The binder covered a surface of an N-acetyltransferase domain-containing protein where nonpolar strand residues lay among helices and loops. One loop offered aromatic side chains, another an arginine and glycine backbone, and a third a histidine and small polar residues.

Target sequence: MITIKGDYELDDDRTRVDTDVVWDFMATEAYWARWRERSDVEAQLAAAWRIVGVYEKSSGRMVGYARAISDGVSLAYLADVFVLGSARGNGLGKALVHEMIENGSGAKMRWMLHTSDAHGLYAQFGFGAPDSTYLERPSQR

The starting design was a 64-residue minibinder that met this surface with two helices and their connecting loop.

Starting sequence: GLTPEELEELLRLLEEDAEDIRFQALGDPDGRATPEEYEEYVLRRMKEVLEEFIAKVEAERAAQ

Computed backbone of the complex, before any changes:
Amino acid sequence: MITIKGDYELDDDRTRVDTDVVWDFMATEAYWARWRERSDVEAQLAAAWRIVGVYEKSSGRMVGYARAISDGVSLAYLADVFVLGSARGNGLGKALVHEMIENGSGAKMRWMLHTSDAHGLYAQFGFGAPDSTYLERPSQR
Amino acid sequence: GLTPEELEELLRLLEEDAEDIRFQALGDPDGRATPEEYEEYVLRRMKEVLEEFIAKVEAERAAQ
């Protein structure tokens, strides 16, 4: 499924994913993911329920990414959303989230995520604080 | 120094870059950053945007 955004296209065809681009971002820029090795990133790509990449229309170069963990039925977790610095300022972060959450087979599912300080931005997509039935076991890493 | 027009463009670029950064979903409870790590990342990115903008302005002025 391809969605056009100006000079860019969003595409959930995982055969287009440039693993070197994703790995380079995770290894250098992703302050939340510095513990990951390349084999971890490859395993996450292989296991993902859906991946949305952002590509420059003119070159095909990958400049953005989002990953979802799900069984495709009731709930999904949004992971590792990023836009490369060279492509920022073009509304691609919001477009990635919209494409993943609202445009596709996941549109009716429960979605979960972690964000550093974008609670207000994600509220545009209906996200809010979890209710009192939510429990989480912290990572042991 | 920057002209008022150049300053307005810089502020726009900073805001637009920051929005895409804010949409970064961490996605990894194990890799969840501390507030200090996030703040350091944001400041580094703002510095990079500023440096790139100033270099662009200086190149444009040198080409006139």

All structures and binding effects described here were computed, and none was measured. Each step modified the parent, the best design up to that point. Residues belong to the binder unless assigned to the target.

## Step 1

D20V/D28H/D30Y/Y38W removed three acids and enlarged an aromatic ring. D20 had hydrogen-bonded to the backbone of target G89 and G93, D28 and D30 had touched target W35, and Y38 had bonded to target D117. Predicted affinity fell sharply. No reliable pose emerged, so the loss of these contacts remained only a possible cause.

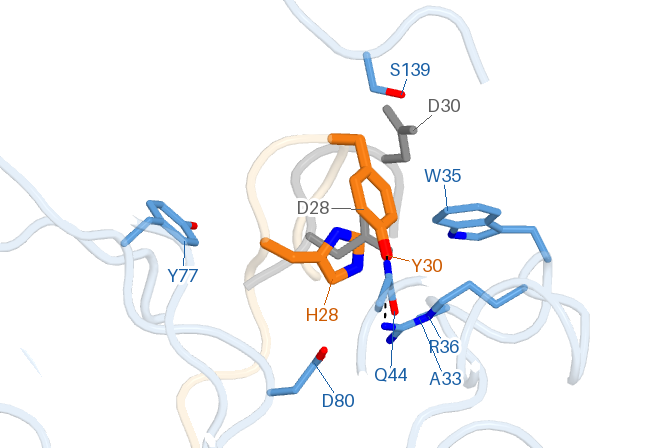
D30Y and D28H near target W35, R36 and S139, with old side chains gray, new ones orange and target residues blue. Here and below, any dashes link polar atoms that lie close in one sampled model; the discussion ignores those that don't recur across predictions.

## Step 2

F23A/Q24M altered the end of the first helix and the start of the loop. F23 had nestled among target G93, K94, V97, L121, Y122 and F125, while Q24 had touched target W32, V81 and F82 and bonded to target R88. The modelled interaction got stronger, and this variant became the parent.

A23 kept the backbone hydrogen bond to target Y122, M24 lay against target Y31 and W32, and the G27 backbone gained bonds to target R36 and D80. Removing the bulky ring may have let the loop settle differently.

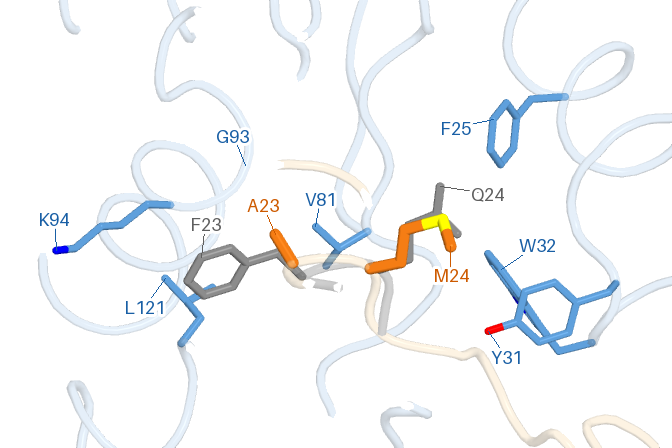
F23A and Q24M with target Y31, W32, G93 and L121.

## Step 3

R32K/R45S replaced two arginines. R32 had rested on target W35 near target R141, and R45 had sat close to target R88. Computed binding went down. S45 hydrogen-bonded to target R88, but D17 lost its salt bridge to that residue and K32 only grazed target R141. These losses perhaps outweighed any relief of charge repulsion.

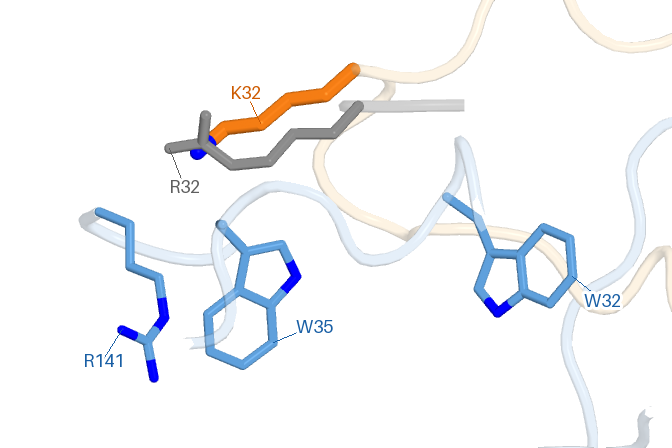
R32K beside target W32, W35 and R141.

## Step 4

A23E/D28A/Y38F/Y41L spanned both helices and the loop. A23 had touched target G93, D28 had paired with target R141, and both tyrosines had met target Y31, with Y41 also bonding to target E29 and R88. The predicted effect was strongly negative. The binder could not be placed with confidence, possibly because several polar contacts were removed together.

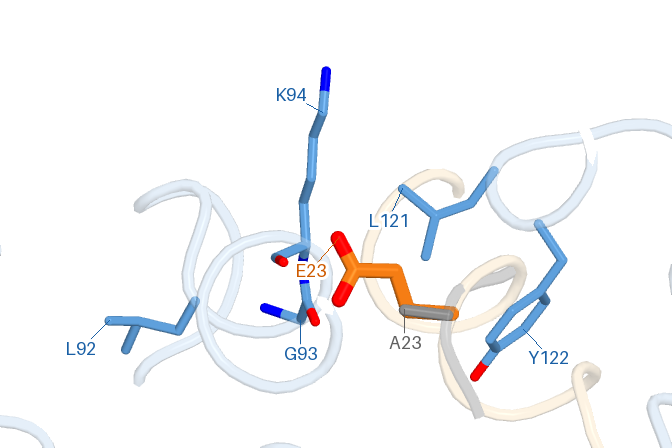
A23E overlaid on the parent's pose, with target G93, K94 and Y122.

## Step 5

In R22Y/E37Q, the arginine had contacted target D117, and the glutamate had touched target Y31 and formed a salt bridge with target R34. The pair was predicted to impair binding severely. No dependable pose resulted, although removing two charges that complemented the target offered a plausible reason.

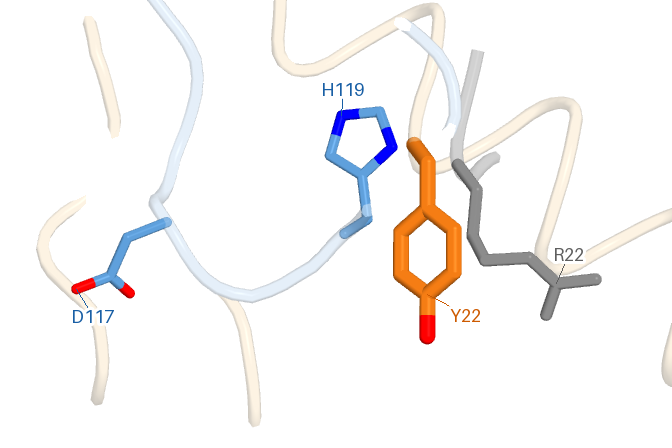
R22Y near target D117 and H119.

## Step 6

M24L/D28A changed the loop where M24 had met target Y31 and W32, and D28 had engaged target Y77 and R141. The modelled interaction got much weaker, and the pose was uncertain. Either leucine's branching or the missing carboxylate could have unsettled the loop.

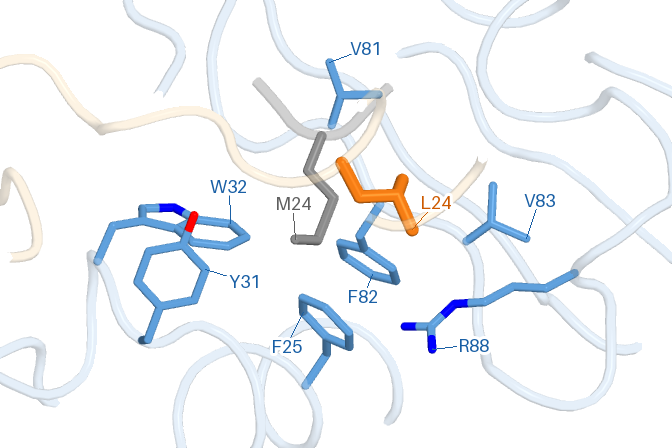
M24L among target Y31, W32, V81 and F82.

## Step 7

E16D/D20N shortened one acid in the first helix and neutralized another. E16 had touched target G89, while D20 had bonded to the backbone of target G89 and G93. Predicted affinity rose substantially, and both replacements were carried forward.

D16 now hydrogen-bonded to the backbone of target G89, N90 and G91, N20 retained the bond to target G93, and R12 gained one to target G89. Backbone NH groups in glycine-rich loops often cradle anions, so the shorter acid may have fitted this site well, with a neutral neighbour reducing repulsion.

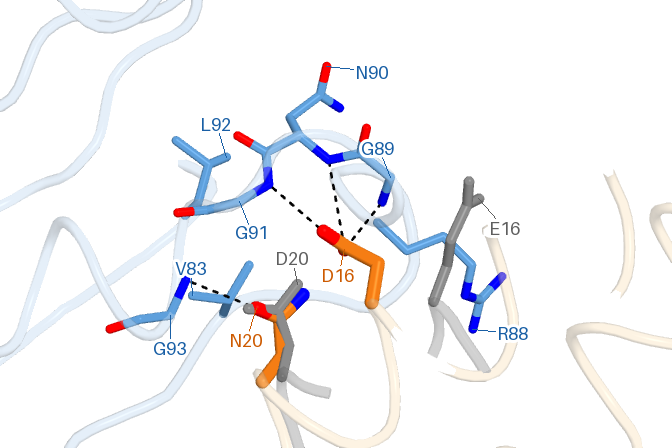
D20N and E16D along target residues R88 to G93.

## Step 8

D17E/A18K/R22E/M24E redistributed charge. D17 had paired with target R88, A18 had lacked a steady partner, R22 had touched target D117, and M24 had leaned on target W32. Computed binding went up, making this the new parent.

E17 and E24 preserved their predecessors' contacts, and K18 stayed free. E22 bonded to the backbone of target L121 despite the nearby negative charge of target D117. Elsewhere, D28 bonded to target W35 and R44 paired with target E29. These added polar contacts probably helped, though no single replacement could be credited.

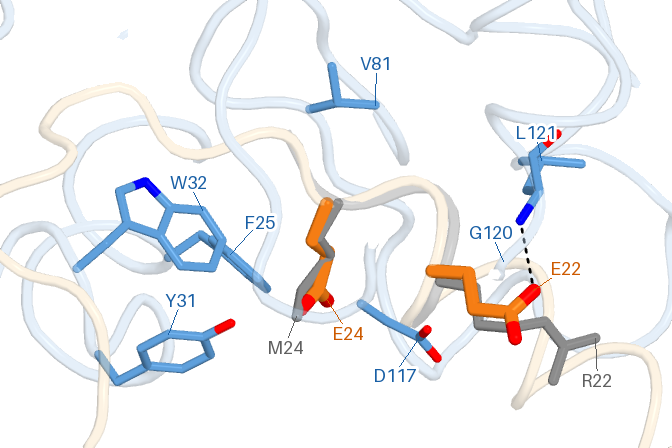
M24E and R22E with target W32, D117, G120 and L121.

## Step 9

E19K/A25I reversed a charge beside target K94 and enlarged an alanine that had touched target L78 and V81, with backbone-to-backbone bonds to target D80 and V81. Predicted affinity fell steeply. I25 reached more nonpolar residues but lost both bonds, suggesting that its bulk held the loop away. K19 left target K94, perhaps through repulsion.

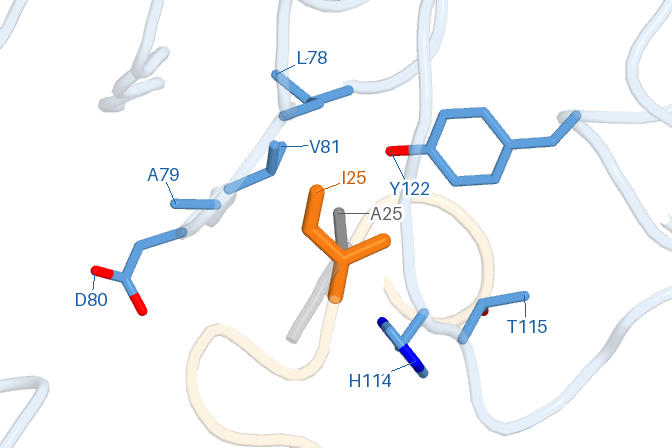
A25I with target L78, D80, V81 and Y122.

## Step 10

N20E/A25F/P29Y/E48Y introduced an acid and three aromatic rings. N20 and A25 had bonded to the target backbone, P29 had rested on target H114, and E48 had paired with target R88. Computed binding went far down. No trustworthy pose was found; crowding at position 25 was one possible cause.

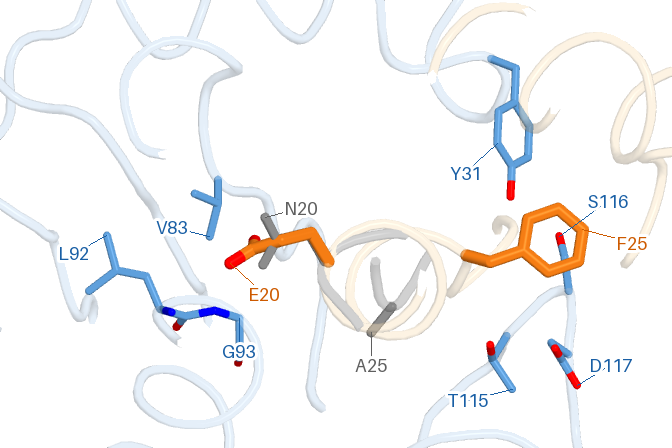
A25F and N20E overlaid on the parent's pose, with target Y31, V83, G93 and T115.

## Step 11

E17K/D28L removed the acids that had formed a salt bridge with target R88 and a hydrogen bond with target W35, respectively. A large negative effect was predicted, with the binder's placement left unresolved. Lysine might have repelled the arginine, and leucine's side chain could not hydrogen-bond.

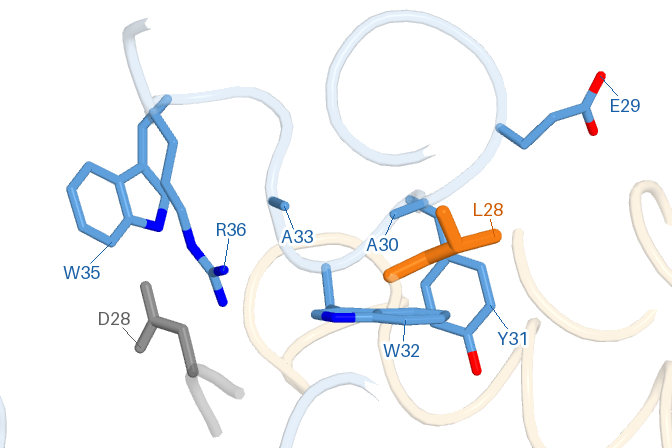
D28L overlaid on the parent's pose, near target W32, W35 and R36.

## Step 12

E24M/A25E/L26P/A33G reworked the loop. E24 had touched target W32, A25 had bonded to target D80 and V81, L26 had contacted target Y31, W32, H114 and T115, and A33 had met target Y31. The modelled interaction got weaker.

M24 added contacts with target V81 and F82, but E25 moved to target T115 and S116, and P26 to target L113 and Y122. Proline lacks a backbone NH and may have contributed to this rearrangement.

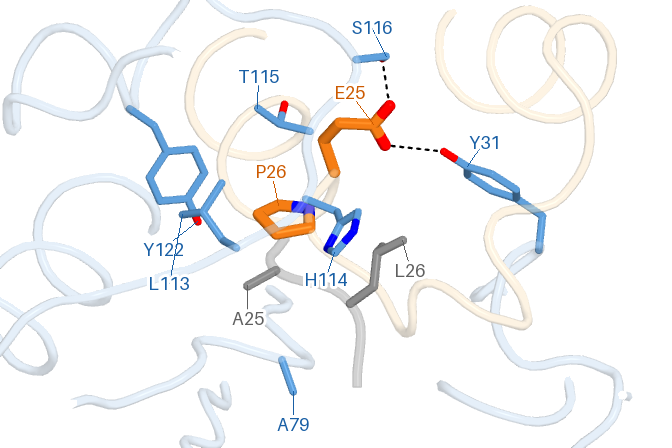
A25E and L26P near target L113, T115 and S116, with the parent overlaid on the variant's pose.

## Step 13

D28L/P29N/D30M/R44H replaced residues that had engaged target W35, H114, S139 and E29, respectively. Together they were predicted to impair binding greatly. None of the new residues held a steady contact, the binder shifted, and A25 lost its backbone bonds to target D80 and V81. The outer contacts had apparently helped to position the loop.

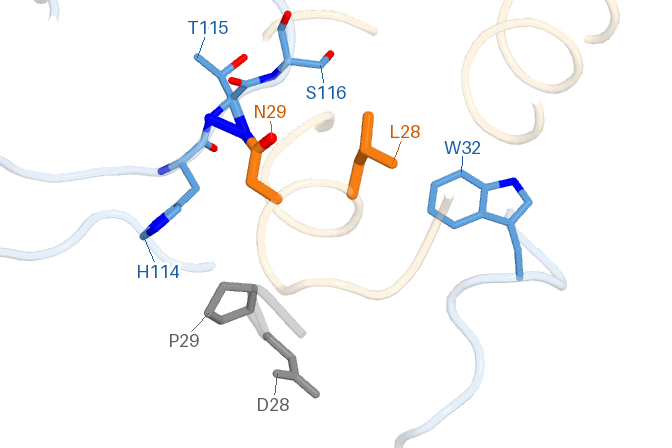
D28L and P29N near target W32 and H114, with the parent overlaid on the variant's pose.

## Step 14

R12M/L13M/L26F/D28P involved two regions. R12 had bonded to target G89, which L13 had only brushed, while L26 had lain against target Y31 and W32 and D28 had bonded to target W35. Predicted affinity fell by a wide margin.

F26 kept leucine's contacts and M13 reached target R88, but M12 disengaged, P28 turned to target Y77, and D30 lost its bond to target S139. The missing hydrogen bonds seemed the likeliest cost.

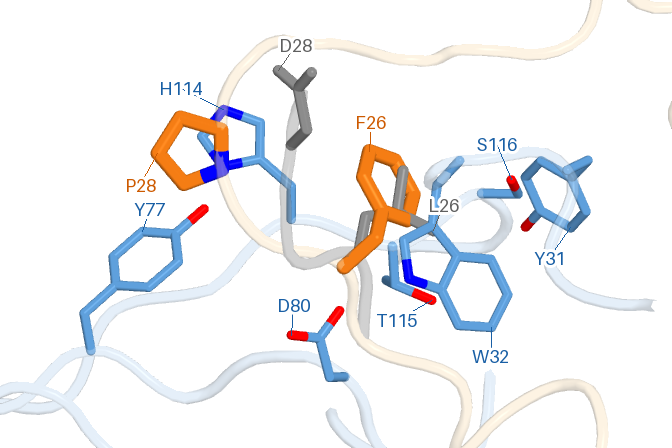
L26F and D28P with target Y31, W32, Y77 and H114.

## Step 15

A25L/Y38L put leucine in place of the alanine beside target L78 and V81 and the tyrosine beside target Y31 and S116. The predicted effect was negative. L25 relocated to target W32 and T115, L38 retained only target Y31, and L26 lost its contacts with target Y31 and W32 and its bond to target H114. The alanine's site again appeared too small for a larger side chain.

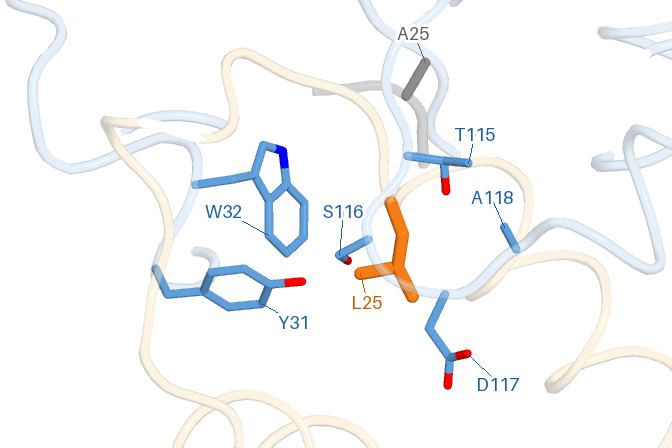
A25L near target W32 and T115, with the parent overlaid on the variant's pose.

## Step 16

N20D/E22D/E37D/E48D installed four aspartates. N20 and E22 had bonded to the backbone of target G93 and L121, respectively, E37 had skimmed target R34, and E48 had paired with target R88. Computed binding went down markedly.

D37 gained a salt bridge with target R34, but D22 and D48 lost their predecessors' bonds. D20 bonded to target G89 while R12 and D16 let go of it, suggesting that acids at positions 16 and 20 competed for one site.

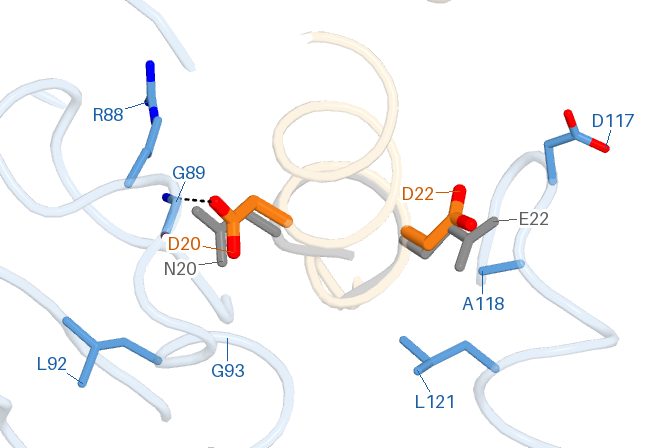
E22D and N20D with target R88, G89, G93 and L121.

## The resulting design

The best design overall came from step 8. It carried E16D/D17E/A18K/D20N/R22E/F23A/Q24E, and its predicted binding was far stronger than that of the starting design.

Final sequence: GLTPEELEELLRLLEDEKENIEAEALGDPDGRATPEEYEEYVLRRMKEVLEEFIAKVEAERAAQ

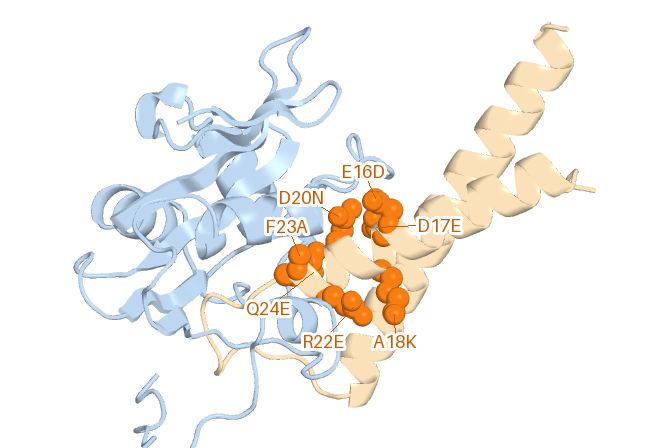
The final complex, with the target pale blue, the binder pale orange and side chains that differ from the start as orange spheres.

In the first helix, the predictions favored aspartate at 16 with neutral asparagine at 20 against the target's glycine-rich loop, an acid at 17 for target R88, glutamate at 22 and alanine at 23. In the loop, they favored alanine at 25 for close backbone pairing, leucine at 26 against target Y31 and W32, and aspartate at 28 beside target W35. Position 24 accommodated methionine or glutamate. The second helix supplied tyrosines at 38 and 41 for target Y31, with R44 pairing with target E29, and E48 and E52 with target R88.

The predictions disfavored enlarging position 25, replacing D28, returning an acid to position 20, and exchanging several polar contacts for nonpolar ones. Because every step combined replacements, these preferences remained inferences about individual positions.